# A nanobody against a Thermococcus HPr domain

## The starting design and how it sits

The starting design is a 123-residue nanobody (VHH) modelled against an HPr domain-containing protein from Thermococcus. All structures and binding effects described here come from computation, and none from measurement.

Target sequence: MKIRKKVVVKNPEGLHARPASELVKALLGVSSEVYIVYKGMKANAKSILNILSLGVDPGAEVEVIVSGEDAEKVIEIVEGILDGEAKK

Starting nanobody: QVQLVESGGGLVQAGGSLRLSCAASGRTDGVVLMAWFRQAPGKEREFVAAVFRNGSTFYADSVKGRFTISRDNAKNTVFLQMNSLKPEDTAVYYCAALVPYDNGDDVFFEEYWGQGTQVTVSS

Predicted complex (target, then binder):
Amino acid sequence: MKIRKKVVVKNPEGLHARPASELVKALLGVSSEVYIVYKGMKANAKSILNILSLGVDPGAEVEVIVSGEDAEKVIEIVEGILDGEAKK
Amino acid sequence: QVQLVESGGGLVQAGGSLRLSCAASGRTDGVVLMAWFRQAPGKEREFVAAVFRNGSTFYADSVKGRFTISRDNAKNTVFLQMNSLKPEDTAVYYCAALVPYDNGDDVFFEEYWGQGTQVTVSS
């Protein structure tokens, strides 16, 4: 199953240091492939280096691509972190 | 095809300083980011600092104000200046480099890692 969704990064820190670390931790053990696409670059969301390399600032729009059996659950996790609600 | 070799580790007393170096060789013209990670015994590898080709830097909260990352693009070398060292900074420090690659359909990032250098901070 593959979900492709455009998401505005509302997290006030964008996808820098702490939100990037939270995203990688949240995806630990997830079987789905997860990519974030920004400015033509497709970054593996399970790699903090990939995410930092994108340089996503607050308010930017990214595309989130999730492929796997748990894609619906995983896309919600990713959206929560991008929205700044990683801990609920 | 990037090889990374770390150096500069060692034993230092708390409050002291060390400077780590990471030399990159091979196909280095595509490297867009270089970074330091560390791993203490029994812990997960953690991000320390990163520097982009354009000079922008990022730091983990635990090292802000004490560590400085810099990059000499002409020599394909990244440095980590570690000041005010604490016993908690004891770890193997790893250098990493990121290279974009185009597989014909998408542009991805390929990661290269060094073998690490030991830093030990005694109290």

Numbering runs sequentially along each chain and follows no antibody scheme.

The nanobody covers a short target helix, with L33, F37 and L98 against target L49, F47 against target I48 and L52, and F52 against target L52 and S53. CDR3 lies along the target strand carrying M41 and K42, where binder V107 forms a backbone hydrogen bond. Each step modifies the running best, initially this design, and is compared with it.

## CDR3 at the helix and strand

Step 1 is E111I, at a CDR3 glutamate that hydrogen-bonds to target S47 and N50. Predicted affinity holds about level, and the starting design stays. The isoleucine rests on target L49, so hydrophobic contact may roughly repay the lost hydrogen bonds.

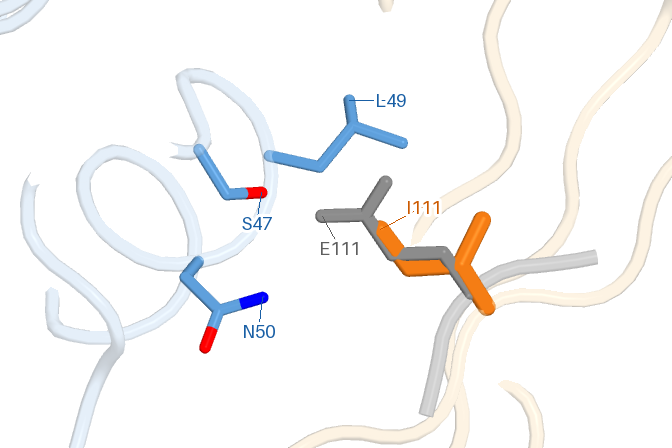
E111I near target S47, L49 and N50, with the old side chain gray, the new one orange and target residues blue. Only one of the repeated predictions is pictured each time, with dashes for its possible hydrogen bonds; only those that persist from model to model count as bonds in the text.

Step 2, D106Y, replaces a CDR3 aspartate that forms a salt bridge with target K42. The variant ranks better and becomes the running best. The tyrosine lies against target V37 and K42, and binder V107 gains a backbone hydrogen bond to target G40, although P100 leaves target M41 and F108 leaves target Y35. A ring on the strand and closer backbone pairing probably outweigh an exposed salt bridge.

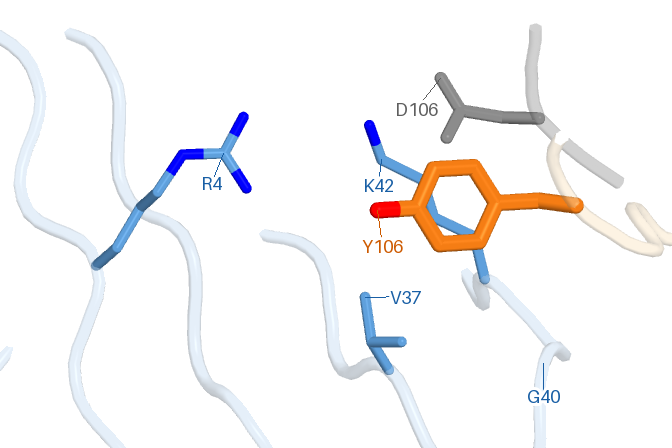
D106Y with target R4, V37, G40 and K42.

## Around target L49 and L52

Step 3 combines F58W/L98F/E111S. F58 in CDR2 touches target H16, A17 and L52, L98 meets target L49, and E111 bonds to target S47 and N50. Predicted affinity falls sharply, and the set is dropped. No reliable bound arrangement emerges. The larger rings may crowd the helix, but the changes cannot be separated.

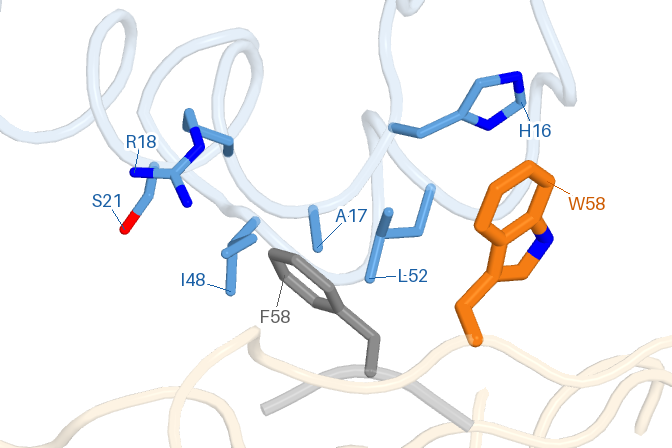
F58W with target H16, A17, R18 and L52.

In step 4, A35F/F108W enlarges a CDR1 alanine against target L49 and a CDR3 phenylalanine against target K42. This pair ranks far worse and is discarded. Its placement on the target is uncertain; one possibility is that position 35 has no room for a ring.

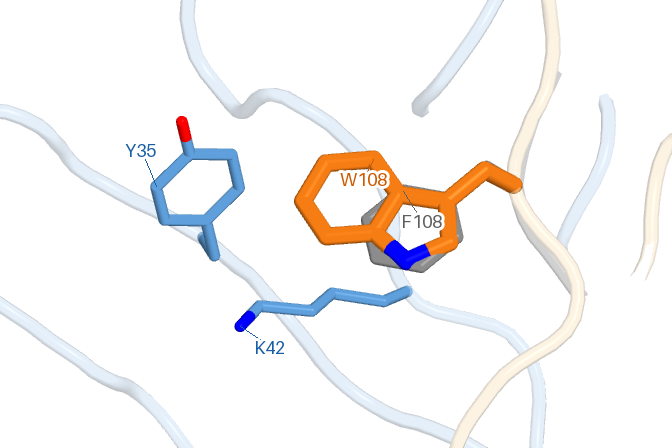
F108W beside target Y35 and K42.

## Between helix and strand, and along CDR2

Step 5 makes F109D, where the CDR3 ring sits among target M41, N50 and S53. The variant is predicted to bind much more weakly and is set aside. It has no dependable pose, plausibly because a small charged group replaces a hydrophobic ring in a sheltered site.

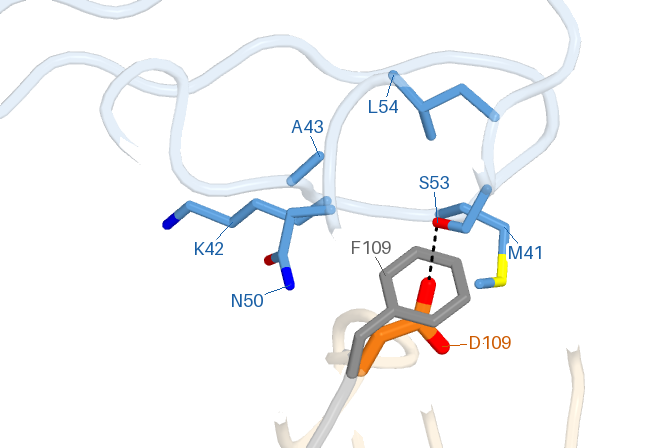
F109D among target M41, A43, N50, S53 and L54.

Step 6 is S56R, at a CDR2 serine with no lasting target contact. The ranking is essentially unchanged, so the serine stays. The arginine only grazes target H16, which suggests it remains mostly in solvent.

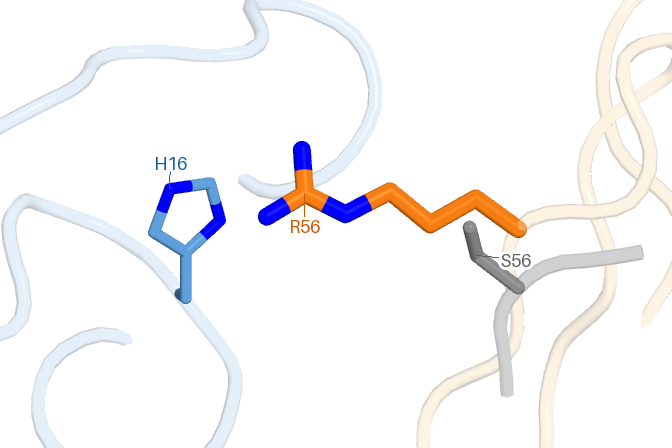
S56R near target H16.

Step 7, F52D/F109M, replaces the CDR2 ring on target L52 and the CDR3 ring on target M41, N50 and S53. Predicted affinity falls, and neither change is kept. The aspartate finds no stable partner, and the methionine retains only target S53. Lost packing at either position could be responsible.

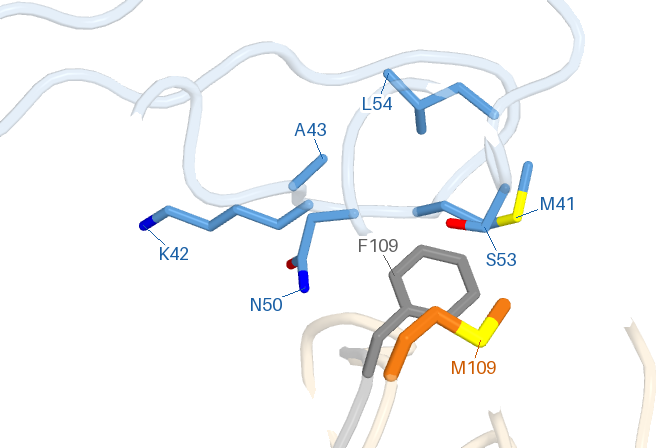
F109M with target M41, N50, S53 and L54.

Step 8 changes the same CDR3 ring alone, as F109V, at its site by target M41, N50 and S53. The design ranks far worse and is not retained. Valine reaches only target N50, so being hydrophobic appears insufficient without the ring's size and shape.

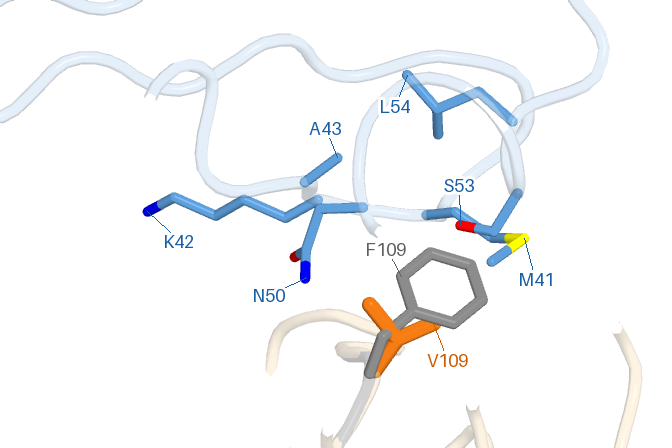
F109V with target M41, N50, S53 and L54.

## The rim of target L49 and the strand edge

Step 9 brings together L33S/V107I/E111I. L33 in CDR1 touches target L49, V107 rests on target M41 while pairing with the backbone of G40 and K42, and E111 bonds to target S47 and N50. Predicted affinity rises, making this the running best. S33 just brushes target L49, I111 now packs against it, and I107 keeps the valine's contacts. E111I was neutral alone, so the gain probably involves the other changes or the combination.

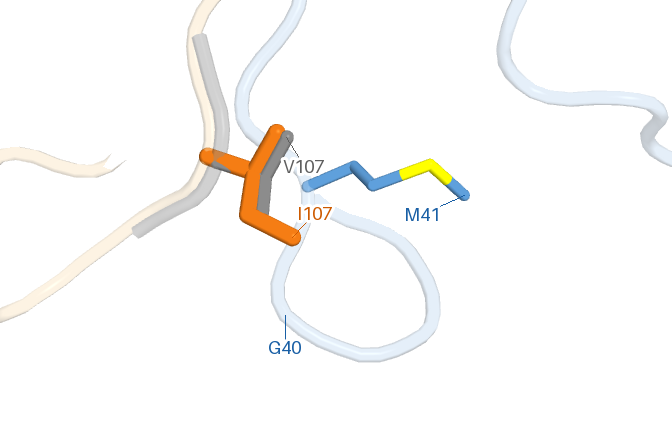
V107I beside target G40 and M41.

Step 10 is A35L/A96W. A35 lies against target L49, which A96 in CDR3 only skims. The result ranks far worse, and both alanines stay. No convincing complex is modelled. As in step 4, added bulk may deny target L49 its space, or it may disturb the nanobody's own fold.

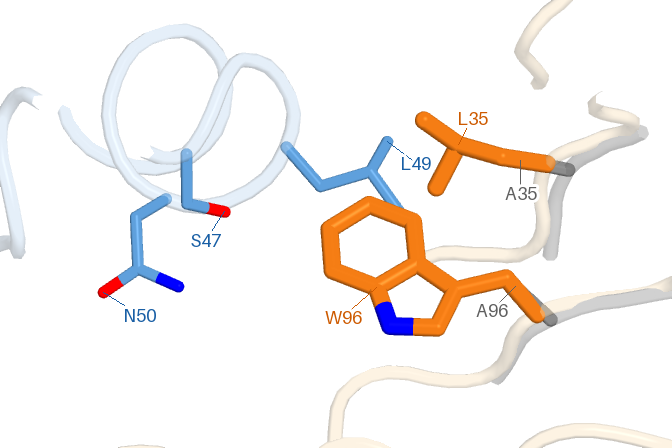
A35L/A96W laid onto the earlier design's pose, near target S47, L49 and N50.

In step 11, I111P replaces the isoleucine resting on target L49. This variant is predicted to bind more weakly and is dropped. Proline makes no sustained target contact. Binder S33 gains a hydrogen bond to target S53, but F58 loses target H16 and D61 loses its salt bridge to target R18. Proline's restricted backbone may reshape CDR3 and tilt the nanobody.

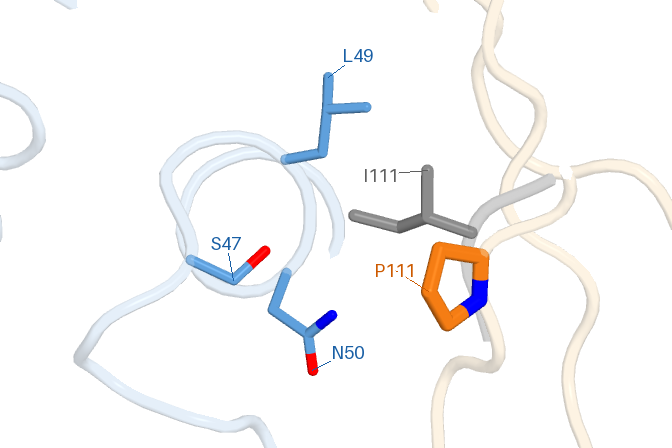
I111P near target S47, L49 and N50.

## CDR2 and CDR3 across the helix

Step 12, F58H/L98V, alters the ring against target H16, A17 and L52 and the leucine against target L49. The design is predicted to bind more tightly and takes over as the running best. Both new residues keep their predecessors' partners, so the contacts do not explain the gain. Slightly smaller side chains may fit more comfortably, but neither change is tested alone.

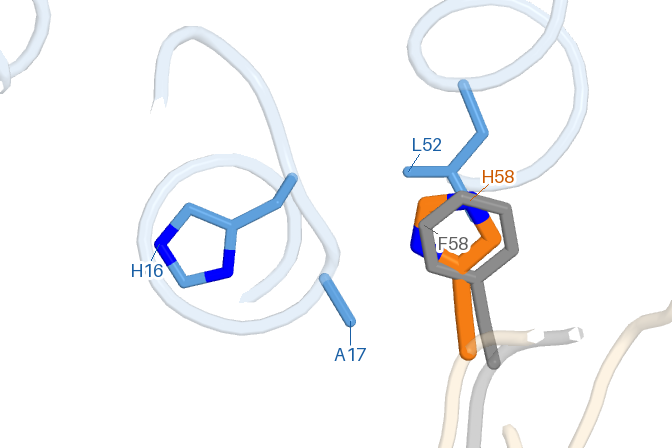
F58H with target H16, A17 and L52.

Step 13 is F52R/Y59R/F109M. F52 covers target L52 and S53, Y59 in CDR2 grazes target A17, and F109 sits on target M41, N50 and S53 with a backbone hydrogen bond to N50. Predicted affinity falls steeply, and the set is discarded. Both arginines touch the target only lightly. M109 keeps the backbone bond and meets target A43, N50, S53 and L54, but loses M41. New hydrogen bonds from binder S33 to target S53 and from Y106 to target R4 apparently cannot offset the lost aromatic packing.

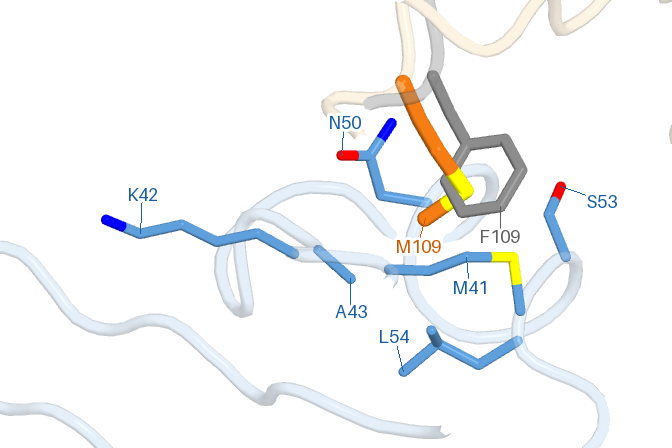
F109M among target M41, A43, N50, S53 and L54.

## CDR3 along the strand

Step 14 applies V98K/Y106W/I107G. V98 touches target L49, Y106 lies on target V37 and K42, and I107 covers target M41 while pairing with the G40 and K42 backbone. The variant ranks far worse and goes no further. Its binding mode is unresolved. A charge beside target L49 and a flexible glycine in the paired segment are both plausible causes.

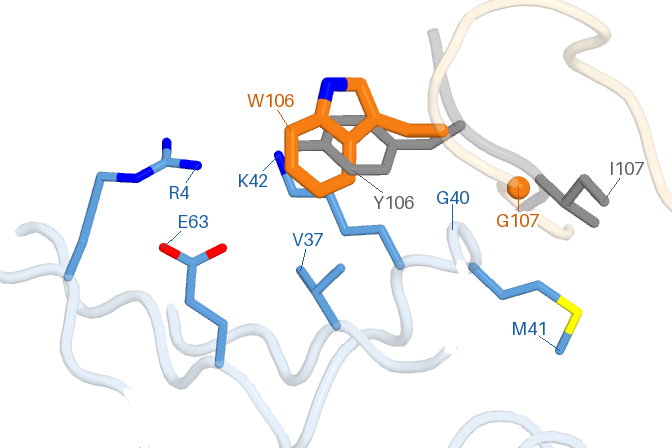
Y106W/I107G with target V37, G40, M41 and K42.

Step 15, F109T, returns to the ring on target M41, N50 and S53. Predicted affinity falls a long way, and phenylalanine stays. The model settles on no trustworthy pose. Like valine, threonine is probably too short to fill the site.

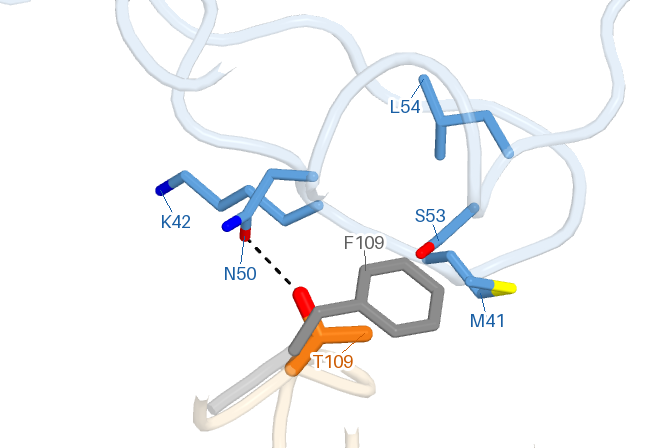
F109T with target M41, N50, S53 and L54.

Step 16, F109Y, adds a hydroxyl to that ring, which packs on target M41, N50 and S53. The design ranks far worse and is not kept. Tyrosine preserves those contacts and the backbone bond to target N50, adds target A43 and L54, and hydrogen-bonds to the target S53 backbone, while binder H58 loses target H16. These contacts do not account for so large a drop. The hydroxyl may be costly to bury, or may push the ring out of its best position.

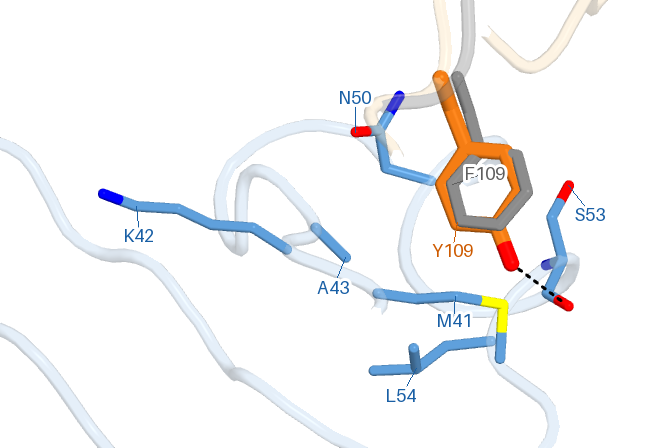
F109Y among target M41, A43, N50, S53 and L54.

## CDR2 together with CDR3

Step 17 is F52W/H58L/I107E. F52 touches target L52 and S53, H58 touches target H16, A17 and L52, and I107 pairs with the strand over target M41. Much weaker binding is predicted, and the running best stands. No pose is well supported. Crowding at position 52 or a charge against target M41 could contribute, though no change is isolated.

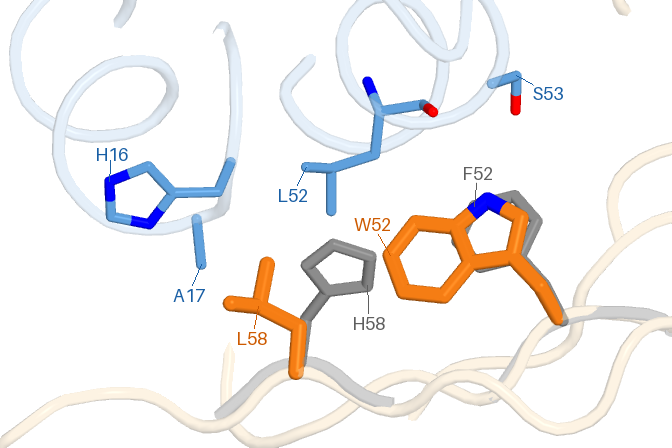
F52W/H58L laid onto the earlier design's pose, with target H16, A17, L52 and S53.

Step 18, F52I/F108W/I111D, changes residues that rest on target L52 and S53, on target K42 and on target L49, respectively. It ranks worse and is dropped. I52 keeps the same partners, W108 adds target Y35, and D111 trades packing for hydrogen bonds to target S47 and N50. Binder S33 and R53 gain hydrogen bonds to target S53, and R53 also meets target M41. However, F37 leaves target L49 and F109 loses its backbone bond to target N50, so a looser grip on the helix may outweigh the additions.

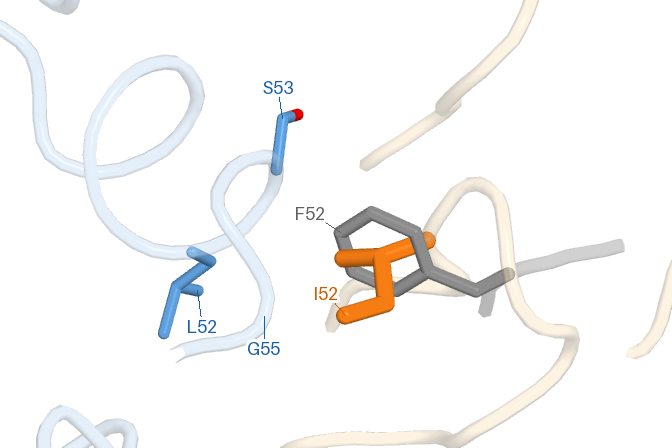
F52I near target L52, S53 and G55.

## The resulting complex

The overall best is the design from step 12, carrying L33S/F58H/L98V/D106Y/V107I/E111I. It ranks far better than the start, and its interface is modelled with confidence.

Final nanobody: QVQLVESGGGLVQAGGSLRLSCAASGRTDGVVSMAWFRQAPGKEREFVAAVFRNGSTHYADSVKGRFTISRDNAKNTVFLQMNSLKPEDTAVYYCAAVVPYDNGDYIFFEIYWGQGTQVTVSS

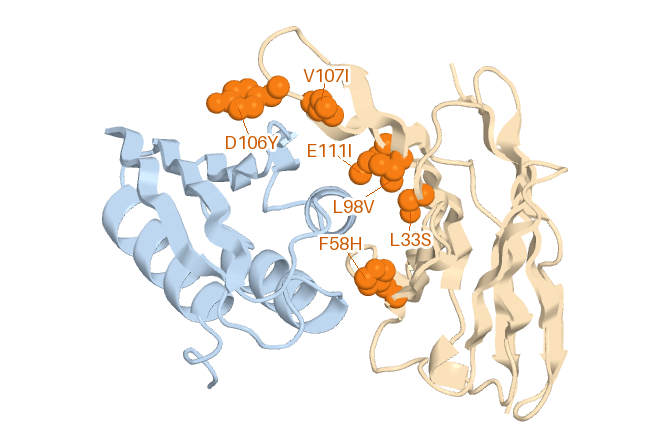
The whole final complex, with the target pale blue, the binder pale orange and side chains that differ from the start as orange spheres.

## What this target wants from a binder

The predictions favor a close hydrophobic fit around target I48, L49 and L52. Binder A35, F37, V98 and I111 surround target L49, while F47, F52 and H58 cover target L52. At the edge, binder D61 forms a salt bridge with target R18, although the like-charged binder K64 is also nearby.

The clearest preference is for phenylalanine at binder position 109, between target M41, N50 and S53. Aspartate, valine, threonine and even tyrosine each rank far worse there. Along the target strand, the predictions favor tyrosine over aspartate at 106, and the best design has a branched hydrophobic residue at 107 whose backbone pairs with target G40 and K42.

Proline at 111 is disfavored. Extra bulk at 35, 96 or 98, replacement of F52, and glycine or charge at 107 also look best avoided, although that evidence comes only from combined changes. Additional contacts do not by themselves raise predicted affinity.